The only tyrosine in the target, a TIGR02449 family protein from Cyanobacteriota, stands on a helical surface among leucines, glutamines and charged side chains. The binder directed at this surface is a nanobody of 112 residues. All structures and outcomes here are computational: a prediction, not an assay, decides each verdict.

The target sequence is: MSEISELTSLEQATLQELAETIAELEQYRERLENDTLLMAQRAKISKSQALASLKPQLDRIDAQLEALRQQHVTLVEGQ

The starting nanobody is: EVQLVESGGGLVQAGGSLRLSCVASGITISGNLLAWYRQPPGNERDWVATILEKSTLYADSVKGRFTVSRDNAKNTLYLQMNSLEPEDTATYYCWDLLTGIWGQGTLVTVSS

Numbering is sequential along each chain and follows no antibody scheme. Substitutions are always in the binder, and each round is compared with the reference, the best design up to that point. Initially, the binder's CDR2 loop lies against target Thr21, Glu24 and Leu25, while CDR3 meets target Gln57, Arg60 and Ile61.

In round 1, the variant carrying p.Glu53Arg in CDR2 and p.Leu97Phe in CDR3 is predicted to bind about as well as the reference, which stays in place. Arginine removes a like-charge pairing with target Glu24 and keeps the backbone hydrogen bond to it. Phenylalanine still packs against target Arg60 and Ile61 but loses leucine's backbone bond to Arg60. The pose shifts, and contacts gained elsewhere apparently offset those lost.

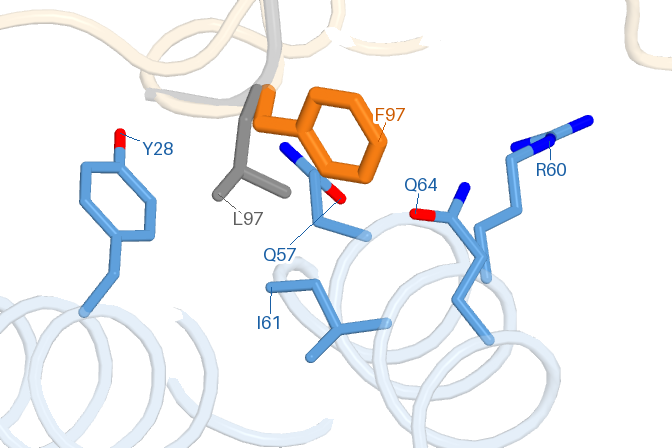
Substitution p.Leu97Phe near target Arg60 and Ile61, with the old binder overlaid on the new pose (old side chain gray, new orange, target residues blue). Each close-up shows one of several predicted models, with close polar atoms joined by dashes; a bond that most other predictions lack is treated as absent in the text.

In round 2, p.Leu98Ser in CDR3 decreases predicted affinity and is discarded. The leucine rests against target Gln57 and bonds through its backbone to Arg60, whereas the serine variant cannot be placed reliably. A small polar side chain probably supplies too little packing surface.

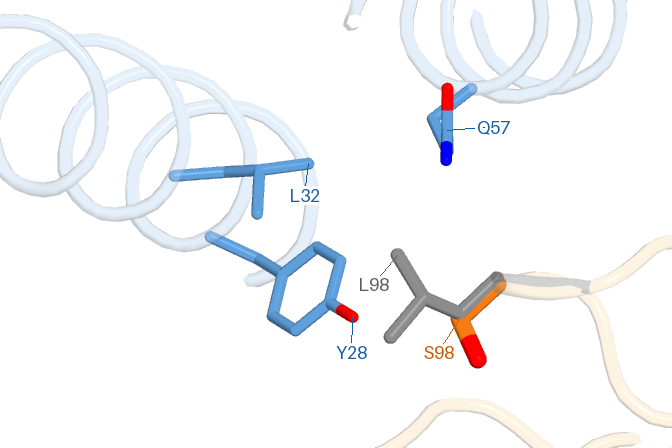
Substitution p.Leu98Ser overlaid on the earlier pose, near target Tyr28, Leu32 and Gln57.

With p.Thr99Phe in CDR3, in round 3, the binder's modelled hold remains much the same, and the reference stands. Threonine only grazes target Arg60, and the ring merely brushes Gln57 and Arg60. Nearby, binder Leu97 gains packing but loses its backbone bond.

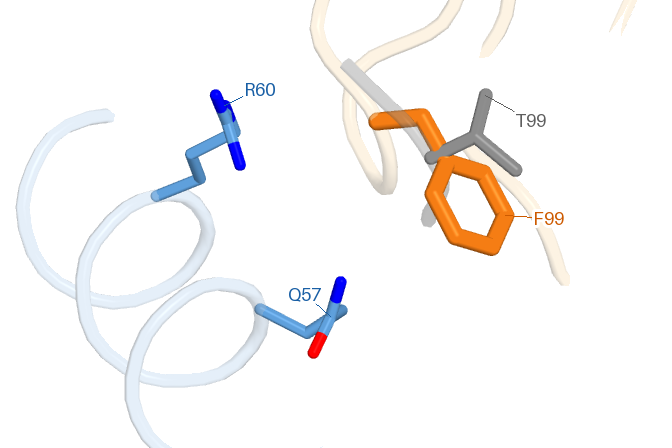
Substitution p.Thr99Phe beside target Gln57 and Arg60.

Introduced in round 4, p.Leu52Arg in CDR2 severely impairs predicted binding and is dropped. Leucine lies against target Glu24 and Leu25; with arginine, no dependable pose emerges. Despite the nearby acid, this position seems to need compact nonpolar packing.

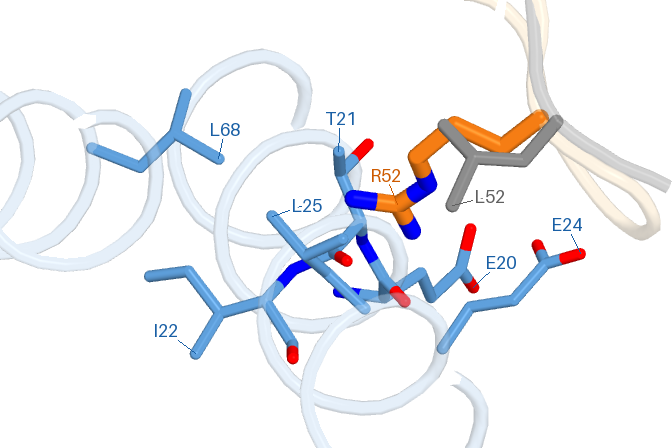
Substitution p.Leu52Arg overlaid on the earlier pose, near target Thr21, Glu24 and Leu25.

For round 5, which combines p.Leu52Phe, p.Lys54Leu and p.Ser55Tyr in CDR2 with p.Thr99Glu in CDR3, the prediction is greatly weakened binding. All three original CDR2 residues contact target Glu24, and binder Ser55 also packs on target Thr21. Larger side chains may crowd this patch, but the pose is uncertain and no single substitution can be blamed. None is kept.

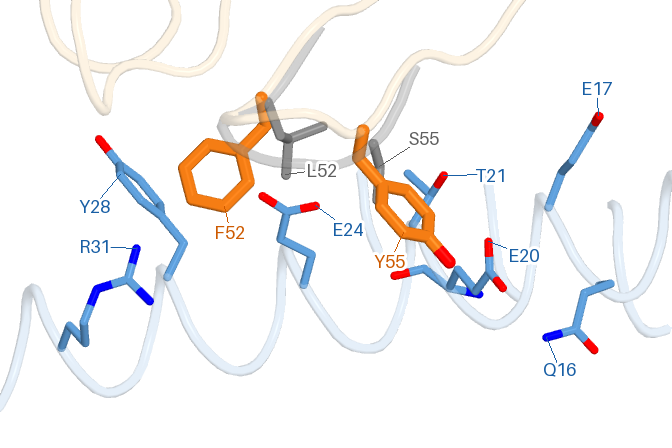
Substitutions p.Leu52Phe and p.Ser55Tyr overlaid on the earlier pose, near target Thr21, Glu24 and Tyr28.

In round 6, p.Gly31Lys in CDR1 and p.Leu57Asp in CDR2 markedly weaken the modelled interface and are set aside. The glycine scarcely reaches target Tyr28, while the leucine packs against target Glu17 and Leu18. Aspartate could be repelled by Glu17, although without a credible pose this remains conjecture.

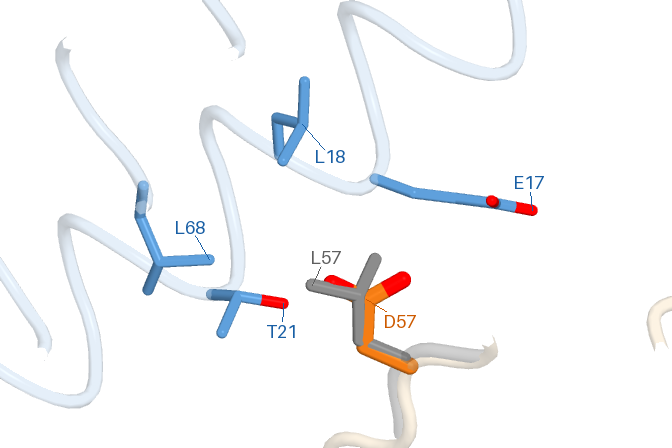
Substitution p.Leu57Asp overlaid on the earlier pose, near target Glu17 and Leu18.

In round 7, the p.Glu53Arg variant is predicted to bind less avidly than the reference and is not retained. Reversing the charge beside target Glu24 looks attractive, yet the variant has no reliable pose. The contacts do not explain this, and the contrast with round 1 suggests dependence on context.

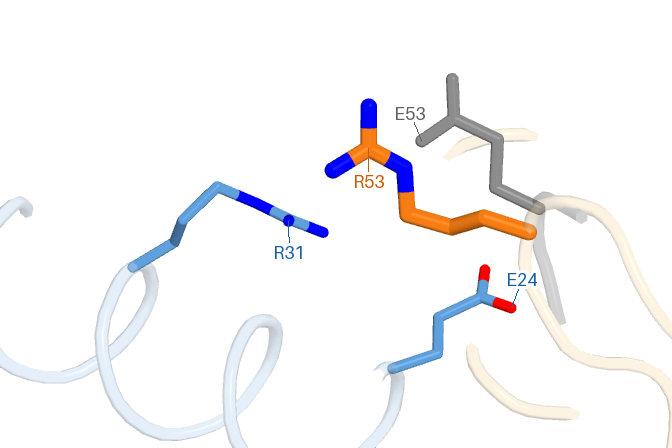
Substitution p.Glu53Arg overlaid on the earlier pose, near target Glu24 and Arg31.

In round 8, p.Leu33Pro in CDR1 increases predicted affinity and gives a new reference. Leucine packs against target Leu25, whereas proline meets Tyr28. Binder Leu52 also gains target Thr21, and binder Leu97 gains target Gln64. Proline's ring often sits well against aromatic side chains, and it may also stiffen the loop.

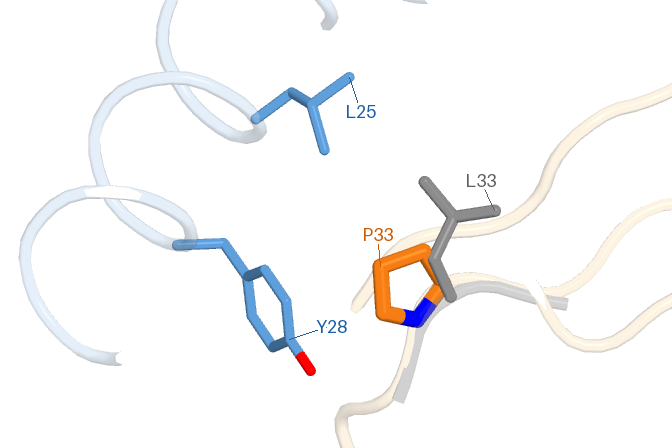
Substitution p.Leu33Pro beside target Leu25 and Tyr28.

With p.Lys54Arg and p.Leu57Ala in CDR2, in round 9, the hold is expected to tighten, and both enter the reference. Arginine preserves lysine's contacts with target Glu24, while alanine trades target Glu17 and Leu18 for Thr21. Binder Trp47 now reaches target Leu68, and binder Thr50 hydrogen-bonds to target Gln64, although binder Leu97 loses its packing on target Arg60 and Ile61. The gain may reflect this reseating and belongs to the pair.

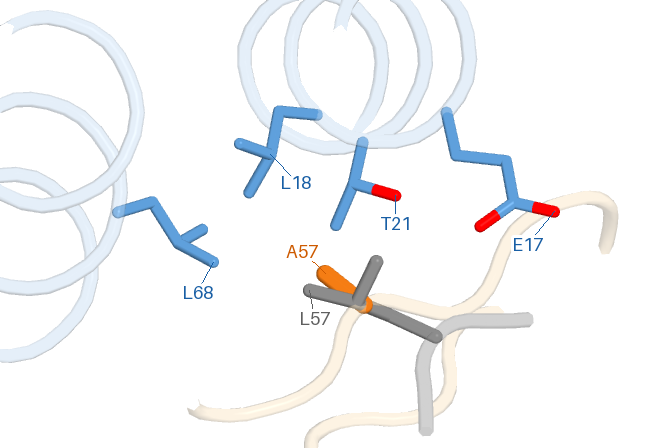
Substitution p.Leu57Ala among target Glu17, Leu18, Thr21 and Leu68.

Introduced in round 10, p.Thr50Ala in CDR2 and p.Trp95Arg, p.Leu98Glu and p.Thr99Glu in CDR3 impair predicted binding and are rejected. Alanine forfeits the hydrogen bond to target Gln64, and arginine brings positive charge close to target Arg60. Binder Glu98 gains bonds to target Tyr28 and Gln57 but gives up the leucine's current packing on target Leu32. The new polar contacts apparently fail to compensate.

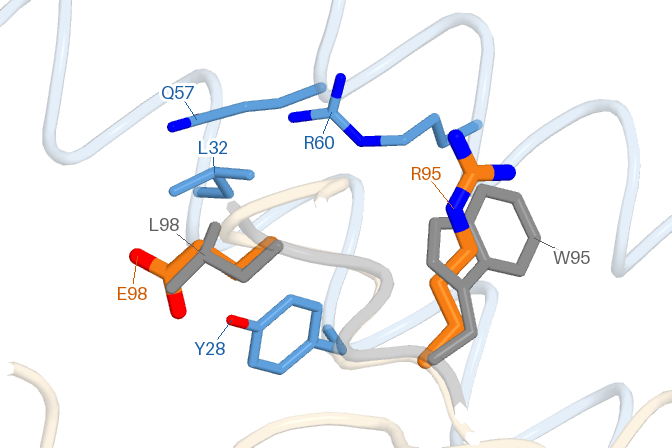
Substitutions p.Leu98Glu and p.Trp95Arg near target Tyr28, Leu32, Gln57 and Arg60.

For round 11, with p.Pro33Val and p.Ala35Val in CDR1, p.Ser55Ile in CDR2 and p.Leu97Phe in CDR3, the prediction is far weaker binding, and the reference stands. The proline now packs on both target Leu25 and Tyr28, and the serine hydrogen-bonds to target Thr21 and Glu24. Isoleucine lacks the hydroxyl for such bonds, but with no trustworthy pose the cause is unresolved.

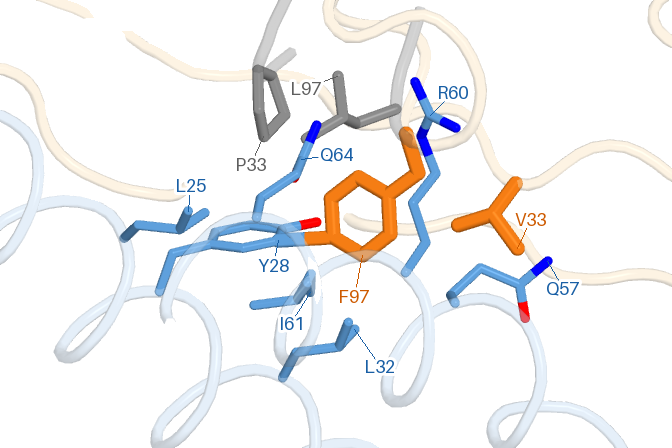
Substitutions p.Leu97Phe and p.Pro33Val near target Leu25, Tyr28, Arg60 and Ile61.

In round 12, p.Leu98Gly in CDR3 weakens the modelled interface and is not adopted. Glycine keeps the backbone bond to target Arg60 and adds one to Gln57, but has no side chain to cover target Leu32. In this setting, the packing seems worth more than the added bond.

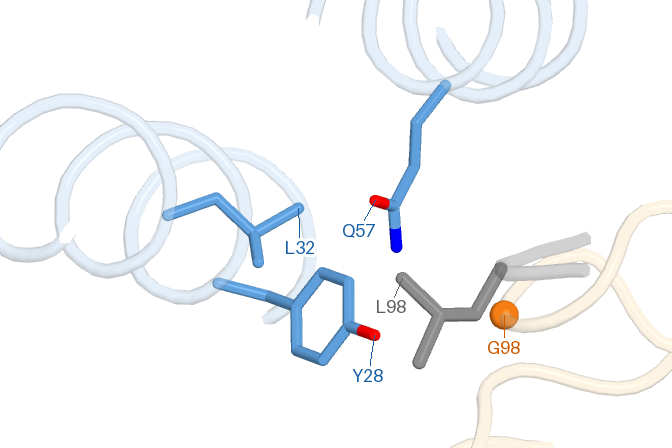
Substitution p.Leu98Gly near target Tyr28, Leu32 and Gln57.

In round 13, the variant carrying p.Thr99Asn and p.Gly100His in CDR3 is predicted to bind far less avidly and is discarded. Both original residues skim target Arg60. Asparagine does the same, while histidine packs against it, so the contacts leave the large loss unexplained.

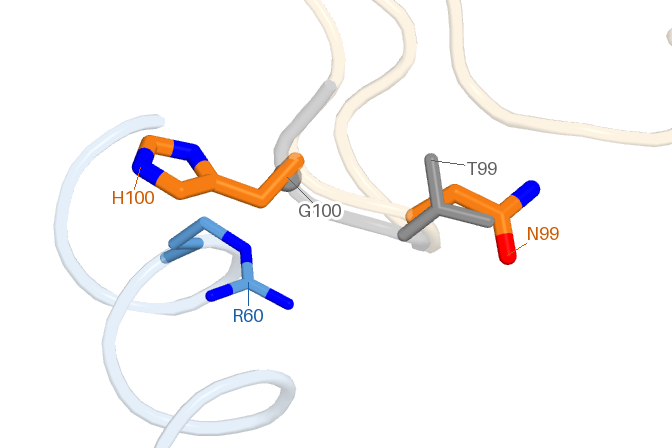
Substitutions p.Gly100His and p.Thr99Asn beside target Arg60.

In round 14, p.Pro33Ala in CDR1 and p.Leu52Met in CDR2 sharply decrease predicted affinity, and neither is kept. Alanine makes no persistent contact where proline meets target Leu25 and Tyr28. Methionine reaches target Tyr28 but leaves Thr21, and apparently cannot stand in for the missing ring.

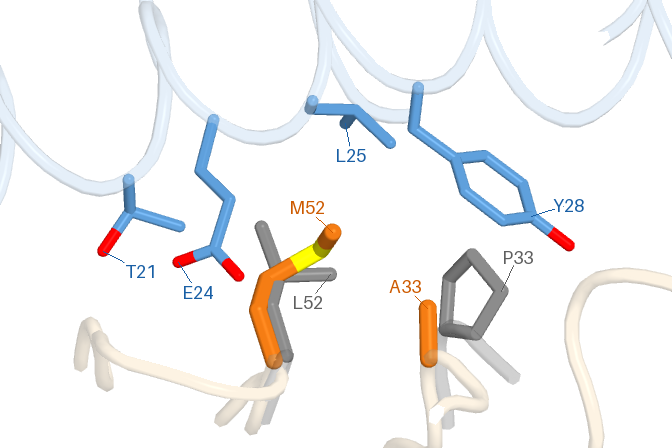
Substitutions p.Leu52Met and p.Pro33Ala near target Thr21, Glu24, Leu25 and Tyr28.

With p.Pro33Ser alone, in round 15, the hold is expected to loosen greatly, leaving the reference unchanged. Serine makes no lasting contact with the target, and binder Leu97 moves from target Gln64 back to Arg60 and Ile61. This isolates the value of the proline, which probably lies in its packing on target Leu25 and Tyr28.

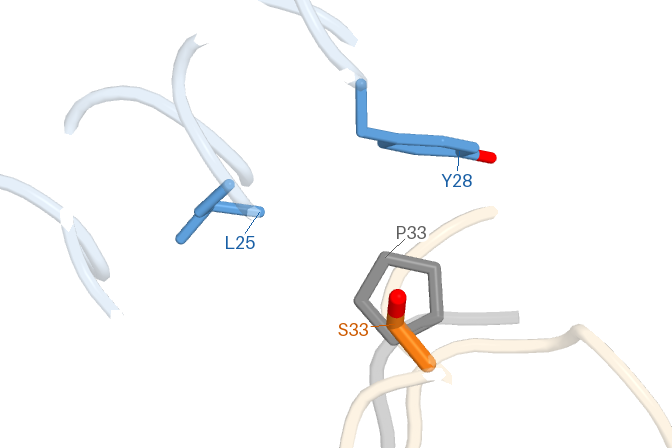
Substitution p.Pro33Ser beside target Leu25 and Tyr28.

Introduced in round 16, p.Thr50Tyr, p.Glu53Arg and p.Ala59Tyr in CDR2 and p.Trp95Glu in CDR3 severely impair predicted binding and are dropped. Binder Tyr50 keeps the bond to target Gln64 and adds packing on Leu68, but binder Tyr59 finds no stable partner. The new arginine approaches the like charge of target Arg31, and glutamate loses tryptophan's packing on target Arg60. Either could contribute, as could binder Ser55 losing its bond to target Thr21.

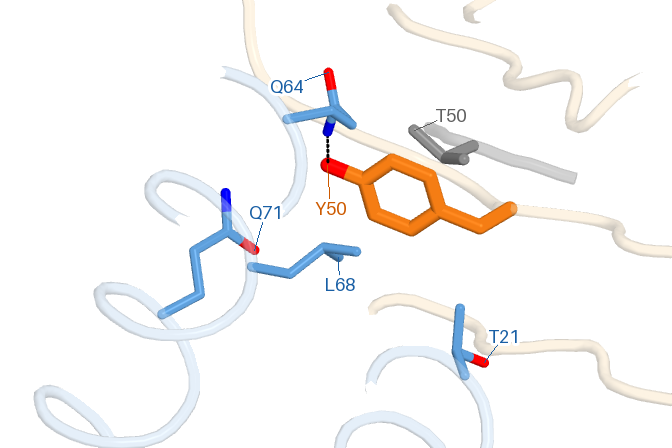
Substitution p.Thr50Tyr near target Gln64, Leu68 and Gln71.

For round 17, pairing p.Leu52Phe in CDR2 with p.Thr99Ile in CDR3, the prediction is much weaker binding, and the pair is rejected. Isoleucine remains at the margin of target Arg60. Phenylalanine, like methionine earlier, exchanges target Thr21 for Tyr28, suggesting a poorer fit than leucine, although its effect is not isolated.

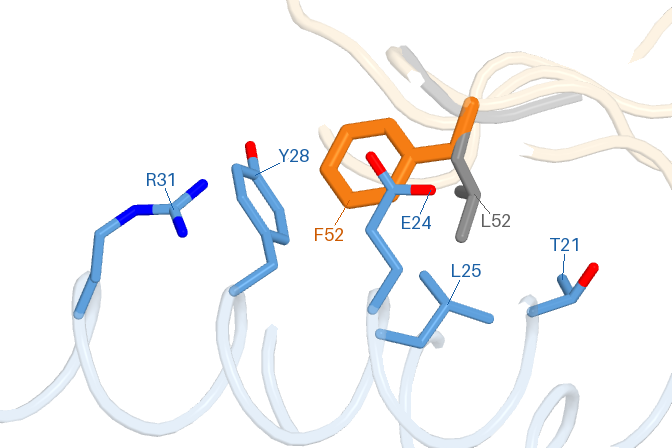
Substitution p.Leu52Phe among target Thr21, Glu24, Leu25 and Tyr28.

In round 18, p.Leu52Ser in CDR2 and p.Leu98Phe in CDR3 greatly weaken the modelled interface and are set aside. Serine hydrogen-bonds to target Glu24 but abandons Thr21 and Leu25, while phenylalanine keeps target Leu32 and adds Gln57. The pose shifts and neighbouring CDR2 contacts fall away, plausibly because the nonpolar anchor at binder position 52 is gone.

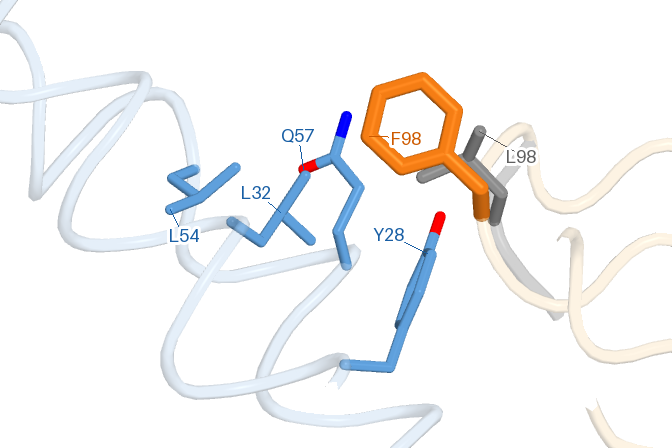
Substitution p.Leu98Phe near target Tyr28, Leu32 and Gln57.

In round 19, the variant carrying p.Glu53Arg and p.Ala57Leu in CDR2 and p.Leu98Gly and p.Gly100Asp in CDR3 is predicted to bind more avidly and becomes the reference. Aspartate forms a salt bridge with target Arg60 and packs on Gln57. The restored leucine spans target Thr21 and Leu68, glycine's backbone bonds to target Tyr28, and arginine removes the like-charge pairing with target Glu24. The framework gains contacts with target Arg60 and Gln71, although binder Pro33, Thr50 and Leu52 each lose some packing. Since p.Glu53Arg and p.Leu98Gly each lowered predicted binding alone, the gain probably depends on context, and no single substitution can be credited.

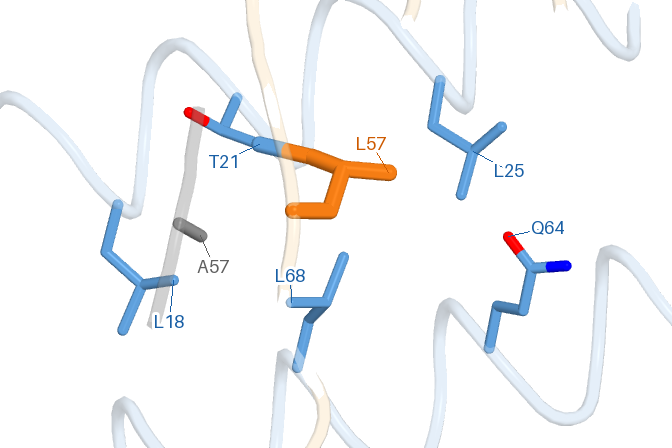
Substitution p.Ala57Leu near target Thr21, Leu25, Gln64 and Leu68.

This design is the best overall, with a confidently modelled interface and far better predicted binding than the start. It differs from the start by p.Leu33Pro, p.Glu53Arg, p.Lys54Arg, p.Leu98Gly and p.Gly100Asp.

Its sequence is: EVQLVESGGGLVQAGGSLRLSCVASGITISGNPLAWYRQPPGNERDWVATILRRSTLYADSVKGRFTVSRDNAKNTLYLQMNSLEPEDTATYYCWDLGTDIWGQGTLVTVSS

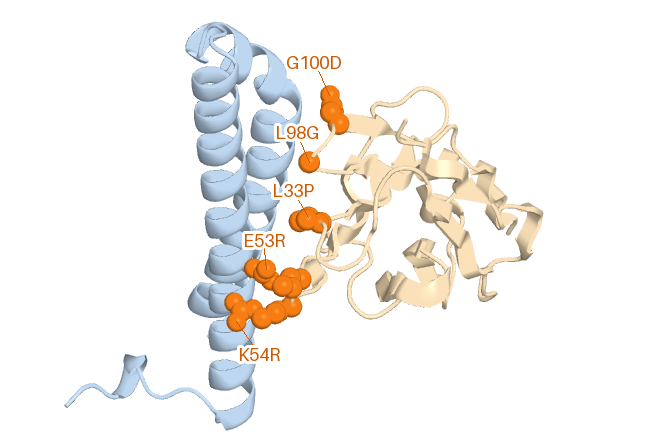
The final complex, with the target pale blue, the binder pale orange and side chains that differ from the start as orange spheres.

Against this target, the predictions favor proline at binder position 33, facing target Tyr28, and leucine at position 52, against target Glu24 and Leu25. Target Glu24 is further held by the backbone of binder residues 53 to 55 and the hydroxyl of Ser55. Along the other helical stretch, the preferred arrangement has binder Trp95 and an acidic residue 100 on target Gln57 and Arg60, binder Leu97 on target Ile61, and binder Thr50 bonded to target Gln64. Framework residues Tyr37 and Trp47 add aromatic cover from target Arg60 to Leu68, though neither is varied here.

The predictions disfavor serine at binder position 33 and arginine at 52, and every variant that replaces Pro33, Leu52, Ser55 or Trp95 fares worse, mostly in combinations that obscure the cause. Added bulk at position 99 brings no evident benefit. Charge reversal at 53 and loss of the side chain at 98 are best avoided in isolation, and are favored only together with the accompanying changes at 57 and 100.